The target is the bacterial addiction module toxin RelE.

Target sequence: MMMKYESTEEFARDYKKLLKKFPSLAEDFEVNKQYRIELFHFQKIDSNSIFEIQGVGNTSDLRFFKVKKFQCKSLKGRGAKSGIRIVYAYSPAEQKITFLEIYYKADQENEDRQRIVNFLSATGELSKK

Starting minibinder: NVEKLIYGFSKKLSPERMAEVVKYYFILIKMSPEEQEKILDKFDNEISIVLQILLLAYEDDDD

Here is the predicted structure of the unmutated complex.
């Protein structure tokens, strides 16, 4: 039983842009998946870094989360206050995580909730087929 | 909370690396955030993120 990972096109574009600014993200992202996301969803251990996003239409089948306090090694001296945020959807039934957004707080204050709305709409359309 | 995190990490880290994590956790909680980051920068990403998570759990107890 293993976690399945996907990324949206929008996430991939965000990630590519941020990787130019913060080259360590390639390794940072993998370590944060293992020690924050998987720890939370598989072992039920709360690191106080993963927060369910409210008011976006979460269901038992599809829930939306934000990773805060991401450590980015390229942002030296910032530690847990790097300002990097990751938004993802989690499907417990599929054991699947879909990355929706990665942003730097200096560039953007909060998540783009329209991406979540669009993802829900696209998922609903795809499920009908 | 810290205790649950240490338990979870012990399943992923060797005993030697876990001992290093515990040692530096107790050193780092006595330091300023700026000093903490200087030390965290010297570790590999695995140890660094584990310590960061533990320090955040300590810091957020008041929130």
């Amino acid at each position: 039983m293993m976690m399945k990972y996907e990324s949206t096109e929008e996430f991939a574009r965000d990630y590519k842009k941020l990787l130019k600014k913060f080259p360590s993200l390639a390794e940072d992202f993998e370590v944060n998946k293992q020690y924050r996301i998987e720890l939370f969803h598989f072992q039920k251990i709360d690191s106080n870094s993963i927060f369910e996003i409210q008011g976006v239409g979460n269901t038992s089948d599809l829930r939306f989360f934000k990773v805060k306090k991401f450590q980015c090694k390229s942002l030296k001296g910032r530690g847990a206050k790097s300002g990097i945020r990751i938004v993802y959807a989690y499907s417990p039934a599929e054991q699947k995580i879909t990355f929706l957004e990665i942003y730097y707080k200096a560039d953007q204050e909060n998540e783009d909730r329209q991406r979540i709305v669009n993802f829900l709409s696209a998922t609903g359309e795809l499920s009908k087929k | 909370n810290v205790e649950k995190l240490i338990y979870g990490f012990s399943k992923k880290l060797s005993p030697e690396r876990m001992a290093e994590v515990v040692k530096y956790y107790f050193i780092l909680i006595k330091m300023s955030p700026e000093e903490q980051e200087k030390i965290l920068d010297k570790f590999d990403n695995e140890i660094s993120i584990v310590l960061q998570i533990l320090l955040l759990a300590y810091e957020d107890d008041d929130d």

All structures and binding changes described here are computed predictions, not measurements.

## Candidate 1

In p.Asp44Tyr/p.Ser48His, the binder changes a loop aspartate that grazes target Lys73 and a helix 4 serine that hydrogen-bonds to target Gln71. The pair is predicted to reduce affinity, so the starting design remains the incumbent. No reliable pose emerges; either larger side chain might crowd the interface.

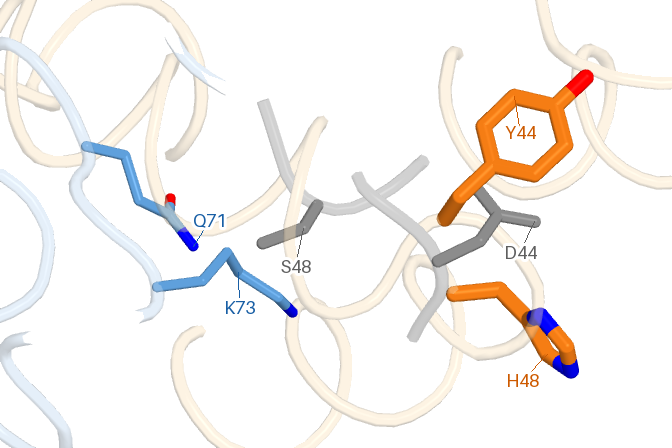
The p.Asp44Tyr/p.Ser48His variant overlaid on the incumbent's pose near target Gln71 and Lys73, with old side chains gray, new ones orange and target residues blue. Dashes in these pictures mark polar contacts in a single prediction; the text counts only contacts that most of the models share.

## Candidate 2

The mutation p.Lys12Arg alters a helix 1 lysine resting against target Gln34 and Tyr35. By prediction, the variant may well bind as tightly as the incumbent, which stays. Arginine keeps the Tyr35 contact and trades Gln34 for a hydrogen bond to target Gln43, apparently an even exchange.

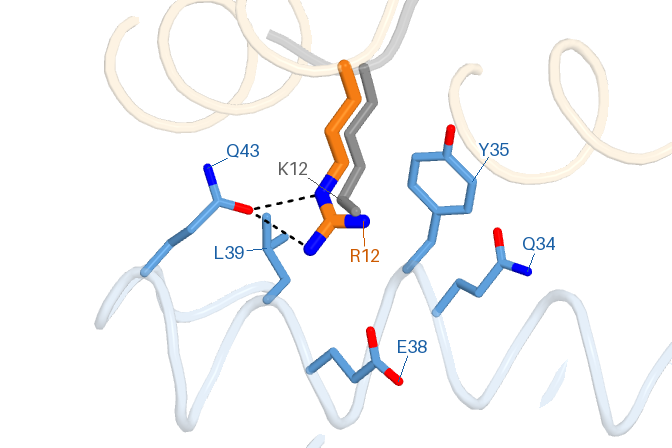
The p.Lys12Arg mutation beside target Gln34, Tyr35 and Gln43.

## Candidate 3

In helix 3, p.Asp41Val replaces an aspartate hydrogen-bonded to the backbone of target Gly77. It renders the modelled binder less sticky and is dropped. The pose is uncertain, but a nonpolar side chain may suit this basic target loop poorly.

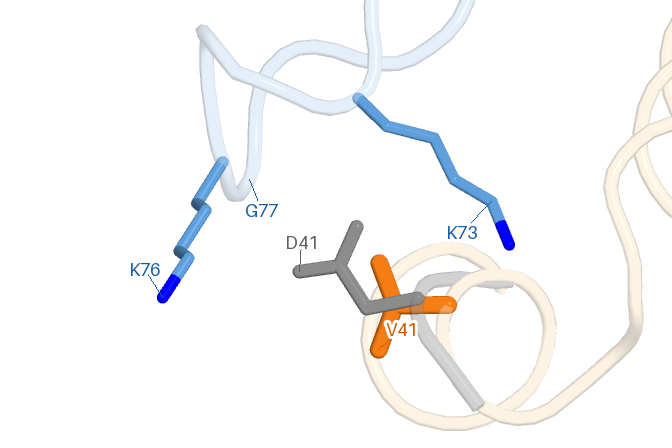
The p.Asp41Val mutation near target Lys73, Lys76 and Gly77.

## Candidate 4

The pair p.Phe9Tyr/p.Leu56Lys changes a helix 1 ring lying against target Tyr35 and Leu39, and a helix 4 leucine skimming target Lys69 and Ala80. The computed verdict is reduced binding, and neither is kept. No dependable pose shows whether the added hydroxyl, the new positive charge or both are responsible.

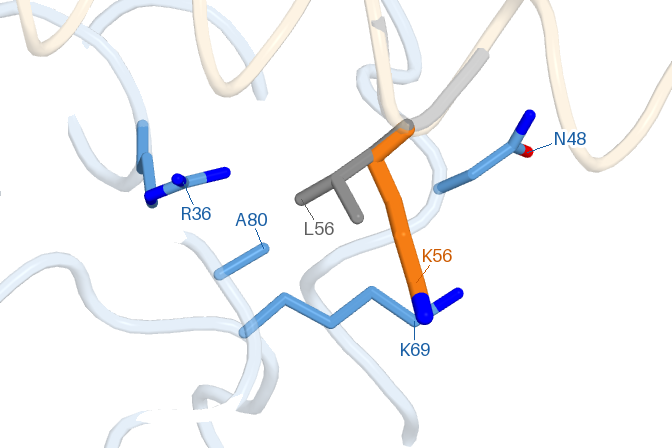
The p.Leu56Lys mutation overlaid on the incumbent's pose near target Arg36, Lys69 and Ala80.

## Candidate 5

With p.Ile49Thr, helix 4 exchanges an isoleucine nestled among target Val31, Asn32, Tyr35 and Arg36. The change is predicted to be roughly affinity-neutral and is not adopted. Threonine touches only Val31, and the contacts do not explain why the lost packing costs so little.

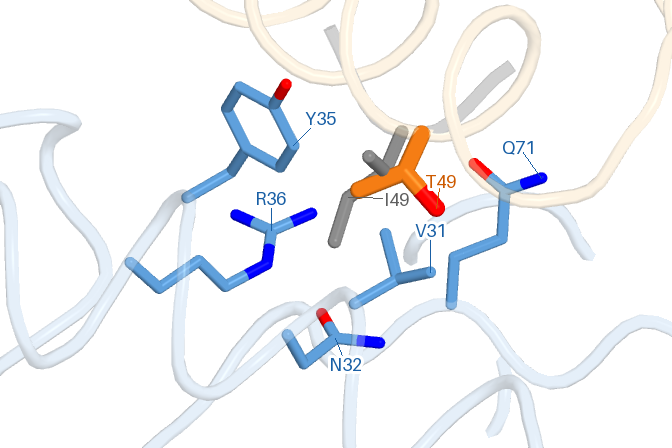
The p.Ile49Thr mutation among target Val31, Asn32, Tyr35 and Arg36.

## Candidate 6

In p.Asp41Glu/p.Glu46Met, the binder changes the aspartate bonded to target Gly77 and a helix 4 glutamate that contacts and hydrogen-bonds to target Tyr35. The modelled variant may well match the incumbent, which is retained.

Binder Glu41 only brushes target Lys73 and Lys76, while binder Met46 still leans on Tyr35. Neither original hydrogen bond seems essential, although new backbone bonds from binder Glu59 to target Asn48 and Lys69 may compensate. Compared with valine, glutamate may be tolerated at position 41 because it keeps the charge.

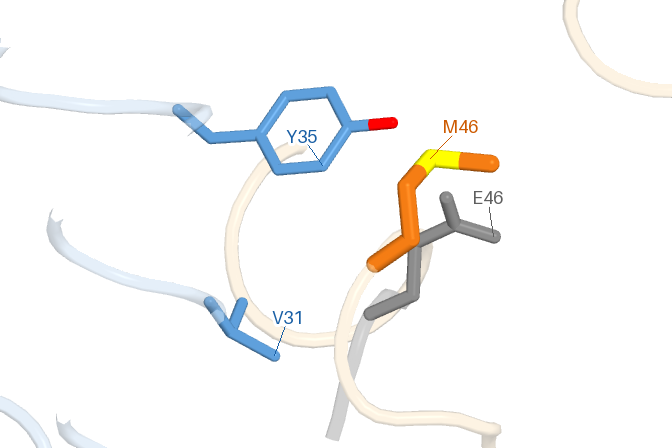
The p.Glu46Met mutation beside target Val31 and Tyr35.

## Candidate 7

Both mutations in p.Val50Tyr/p.Leu56Asp lie in helix 4, where the valine meets target Tyr35 and the leucine just reaches target Lys69 and Ala80. Together they are expected to make the binder less sticky, and are discarded. The complex cannot be placed confidently. Bulk at position 50 or charge at 56 could be the cause.

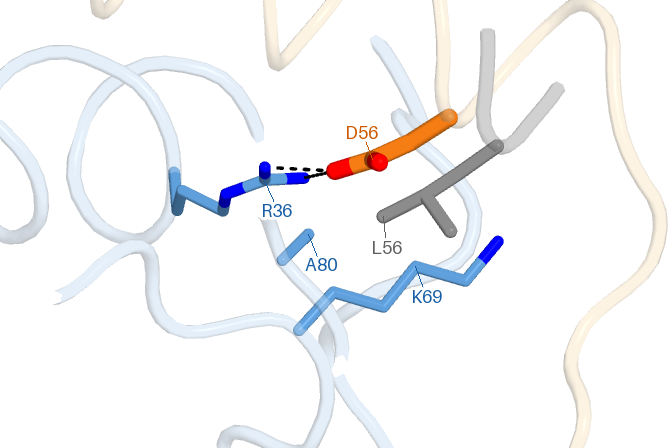
The p.Leu56Asp mutation near target Arg36, Lys69 and Ala80.

## Candidate 8

The mutation p.Glu59Ser changes a glutamate in the binder's C-terminal tail that has no lasting target contact. The predicted verdict is improved binding, making this the incumbent.

The serine's backbone hydrogen-bonds to target Asn48, and binder Asp61 and Asp63 form salt bridges with target Lys81 and Arg85, respectively. A small, neutral residue may let the acidic tail settle against these basic side chains.

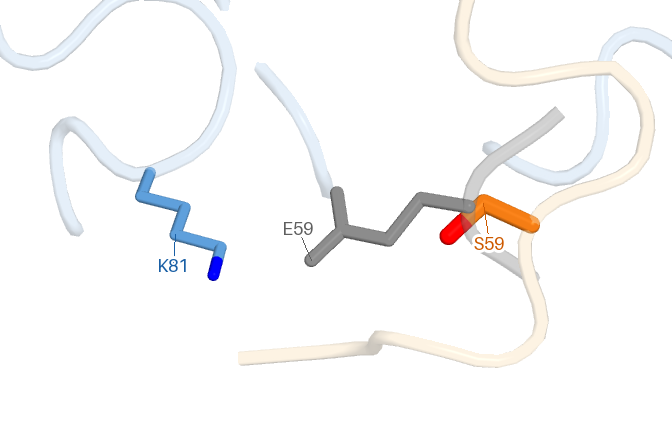
The p.Glu59Ser mutation with target Lys81.

## Candidate 9

In the loop before helix 4, p.Phe43Ser replaces a residue whose backbone hydrogen-bonds to target Lys73. The change is predicted to reduce affinity sharply and is rejected. No trustworthy pose results. Serine could make the same backbone bond, so the ring probably supports the binder's own structure.

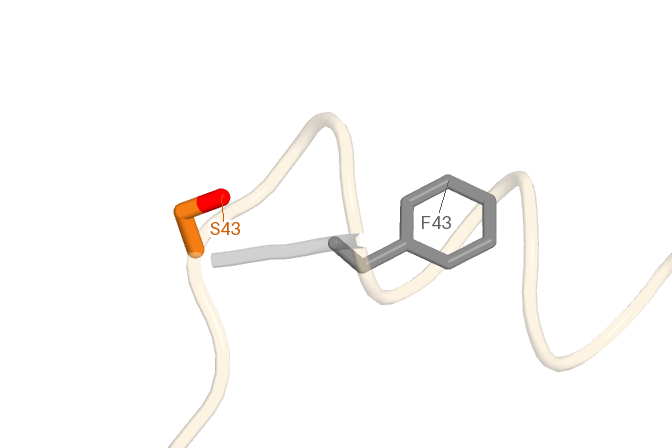
The p.Phe43Ser mutation overlaid on the incumbent's pose, with no target residue close enough to draw.

## Candidate 10

The pair p.Ile49Met/p.Asp63Pro alters the isoleucine contacting target Val31, Asn32, Tyr35, Arg36 and Gln71, and the terminal aspartate paired with target Arg85. By prediction, it may well bind less tightly than the incumbent, and is set aside.

Methionine loses Tyr35 and Arg36, proline makes no stable contact, and binder Gln52 loses its hydrogen bond to target Arg36. Either mutation could account for the decline.

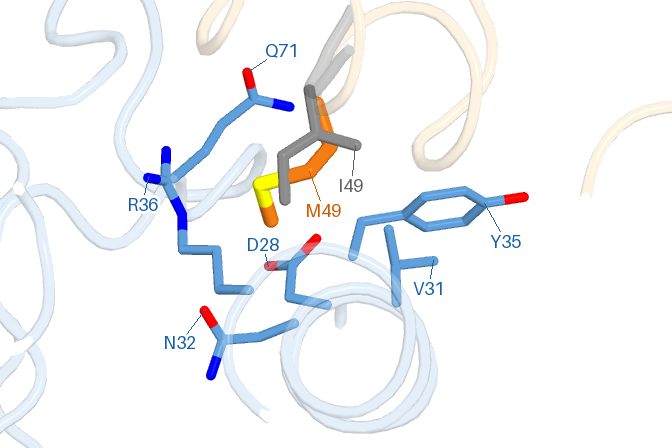
The p.Ile49Met mutation among target Val31, Asn32, Tyr35 and Gln71.

## Candidate 11

In p.Glu37Lys/p.Glu46Asn, the first glutamate, in helix 3, touches target Gly77 and bonds to the target's Gly79 backbone; the second engages target Tyr35. The modelled binder becomes far less sticky, so both mutations are dropped. There is no convincing pose. Lysine may be repelled by target Lys76 and Arg78, though its effect is not isolated.

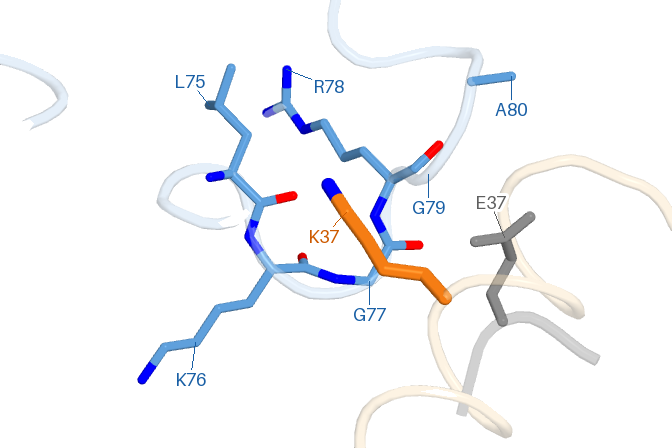
The p.Glu37Lys mutation overlaid on the incumbent's pose beside target Lys76, Gly77, Arg78 and Gly79.

## Candidate 12

Just past helix 4, p.Ala57Val replaces an alanine with no persistent target contact. The computed verdict is greatly improved binding, and this becomes the incumbent.

Valine rests on target Ser47 and its backbone bonds to target Asn48, while the backbones of binder Leu56 and Ser59 bond to target Lys69. The branched side chain plausibly anchors the tail, outweighing hydrogen bonds lost at binder Glu37 and Asn45.

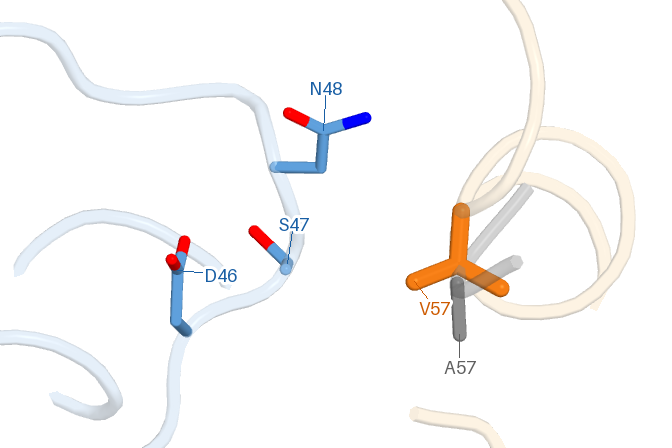
The p.Ala57Val mutation beside target Asp46, Ser47 and Asn48.

## Candidate 13

Here p.Ile49Thr recurs, with the isoleucine now touching target Val31, Asn32, Tyr35 and Gln71. It is predicted to be strongly affinity-reducing and is not kept. Threonine again contacts only Val31, and hydrogen bonds from binder Asn45 to target Glu27 and binder Asp62 to target Arg85 disappear. The mutation's cost seems to depend on the surrounding sequence.

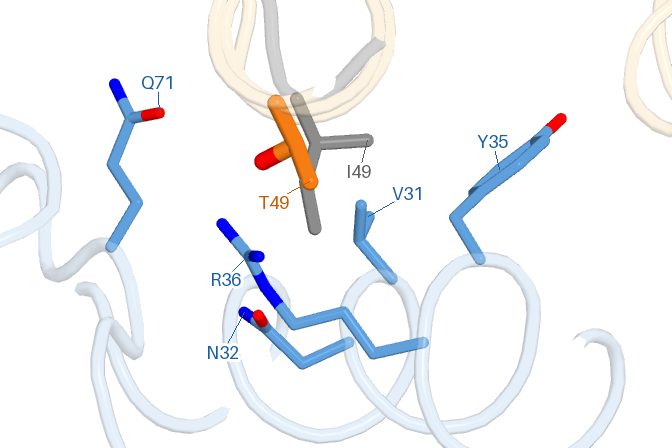
The p.Ile49Thr mutation with target Val31, Asn32, Tyr35 and Gln71.

## Candidate 14

Early in helix 4, p.Asn45Thr changes an asparagine that touches and hydrogen-bonds to target Glu27. Taken alone, it is expected to bind far less tightly than the incumbent, which stands.

Threonine keeps that bond and adds contacts with target Asp28 and Val31, but binder Ile49 parts from target Tyr35 and binder Asp62 loses its bond to target Arg85. Branching close to the backbone may shift the helix.

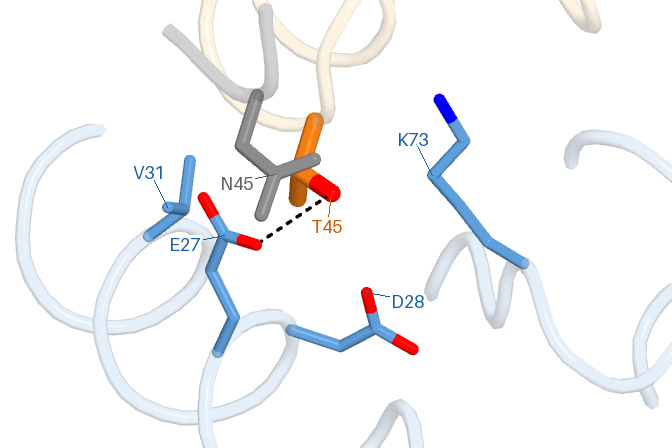
The p.Asn45Thr mutation near target Glu27, Asp28 and Val31.

## Candidate 15

The pair p.Ile49Thr/p.Leu56Thr changes the same isoleucine as candidate 13, plus a leucine that now lies against target Ala80 and Lys81 and bonds through its backbone to target Lys69. It renders the modelled binder stickier and becomes the incumbent.

Binder Thr49 touches only target Val31, binder Thr56 keeps just the backbone bond, and binder Lys12 gains contact with target Gln34 and a salt bridge to target Glu38. The contrast with candidate 13 suggests that p.Leu56Thr compensates for p.Ile49Thr, but the contacts do not show how.

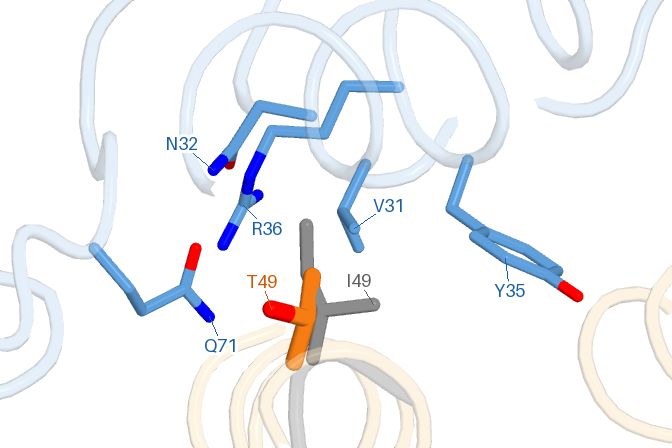
The p.Ile49Thr half of the pair, with target Val31, Tyr35 and Arg36.

## Candidate 16

In helix 4, p.Ser48Thr/p.Thr49Leu changes a serine in glancing contact with target Gln71 and Lys73, and the threonine on target Val31. The predicted verdict is essentially unchanged binding, so the incumbent stays.

Binder Thr48 meets Gln71 and hydrogen-bonds to Lys73, and binder Leu49 reaches target Val31, Asn32 and Tyr35. Binder Gln52 loses its contact with target Gln71, which may partly offset these gains.

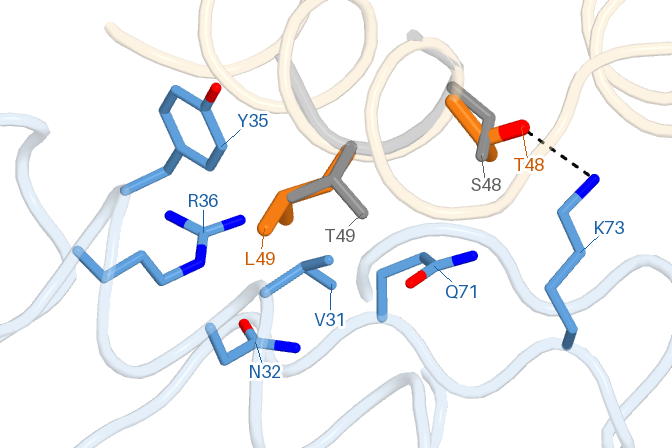
The p.Ser48Thr/p.Thr49Leu pair beside target Val31, Tyr35, Gln71 and Lys73.

## Final design

The best design is candidate 15, carrying p.Ile49Thr/p.Leu56Thr/p.Ala57Val/p.Glu59Ser. It has a confidently modelled interface and is predicted to bind far better than the start.

Final sequence: NVEKLIYGFSKKLSPERMAEVVKYYFILIKMSPEEQEKILDKFDNEISTVLQILLTVYSDDDD

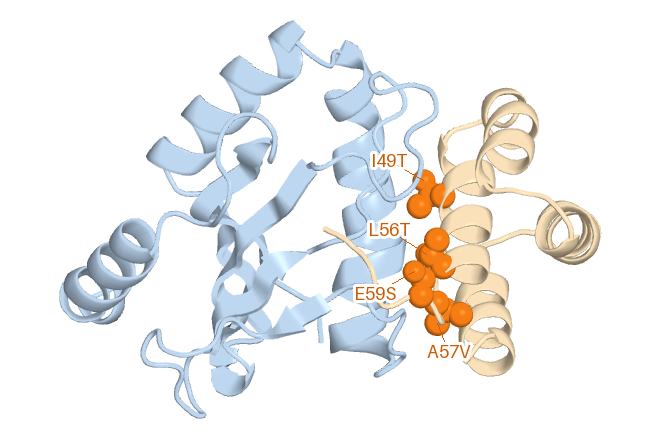
The final complex, with the target pale blue, the binder pale orange and side chains that differ from the start as orange spheres.

## What the predictions favor

The clearest predicted gains come from binder Val57 and Ser59, whose backbones meet the target's Asn48, ahead of an acidic tail that pairs with target Arg85. Binder Phe9, Lys12, Glu46, Val50 and Ile53 surround target Tyr35, with arginine tolerated at position 12 and, in a pair, methionine at 46.

The predictions also favor keeping binder Phe43 and Asn45, and acidic residues at 37 and 41 facing the target's Lys76 loop. Position 49 depends on context: in the Val57/Ser59 background, threonine there is favored only alongside Thr56.

Changes to avoid in the binder are valine at 41, serine at 43 and threonine at 45. Lysine at 37, asparagine at 46, charge at 56, proline at 63 and large rings at 44, 48 or 50 are also suspect, though each appears only in a pair.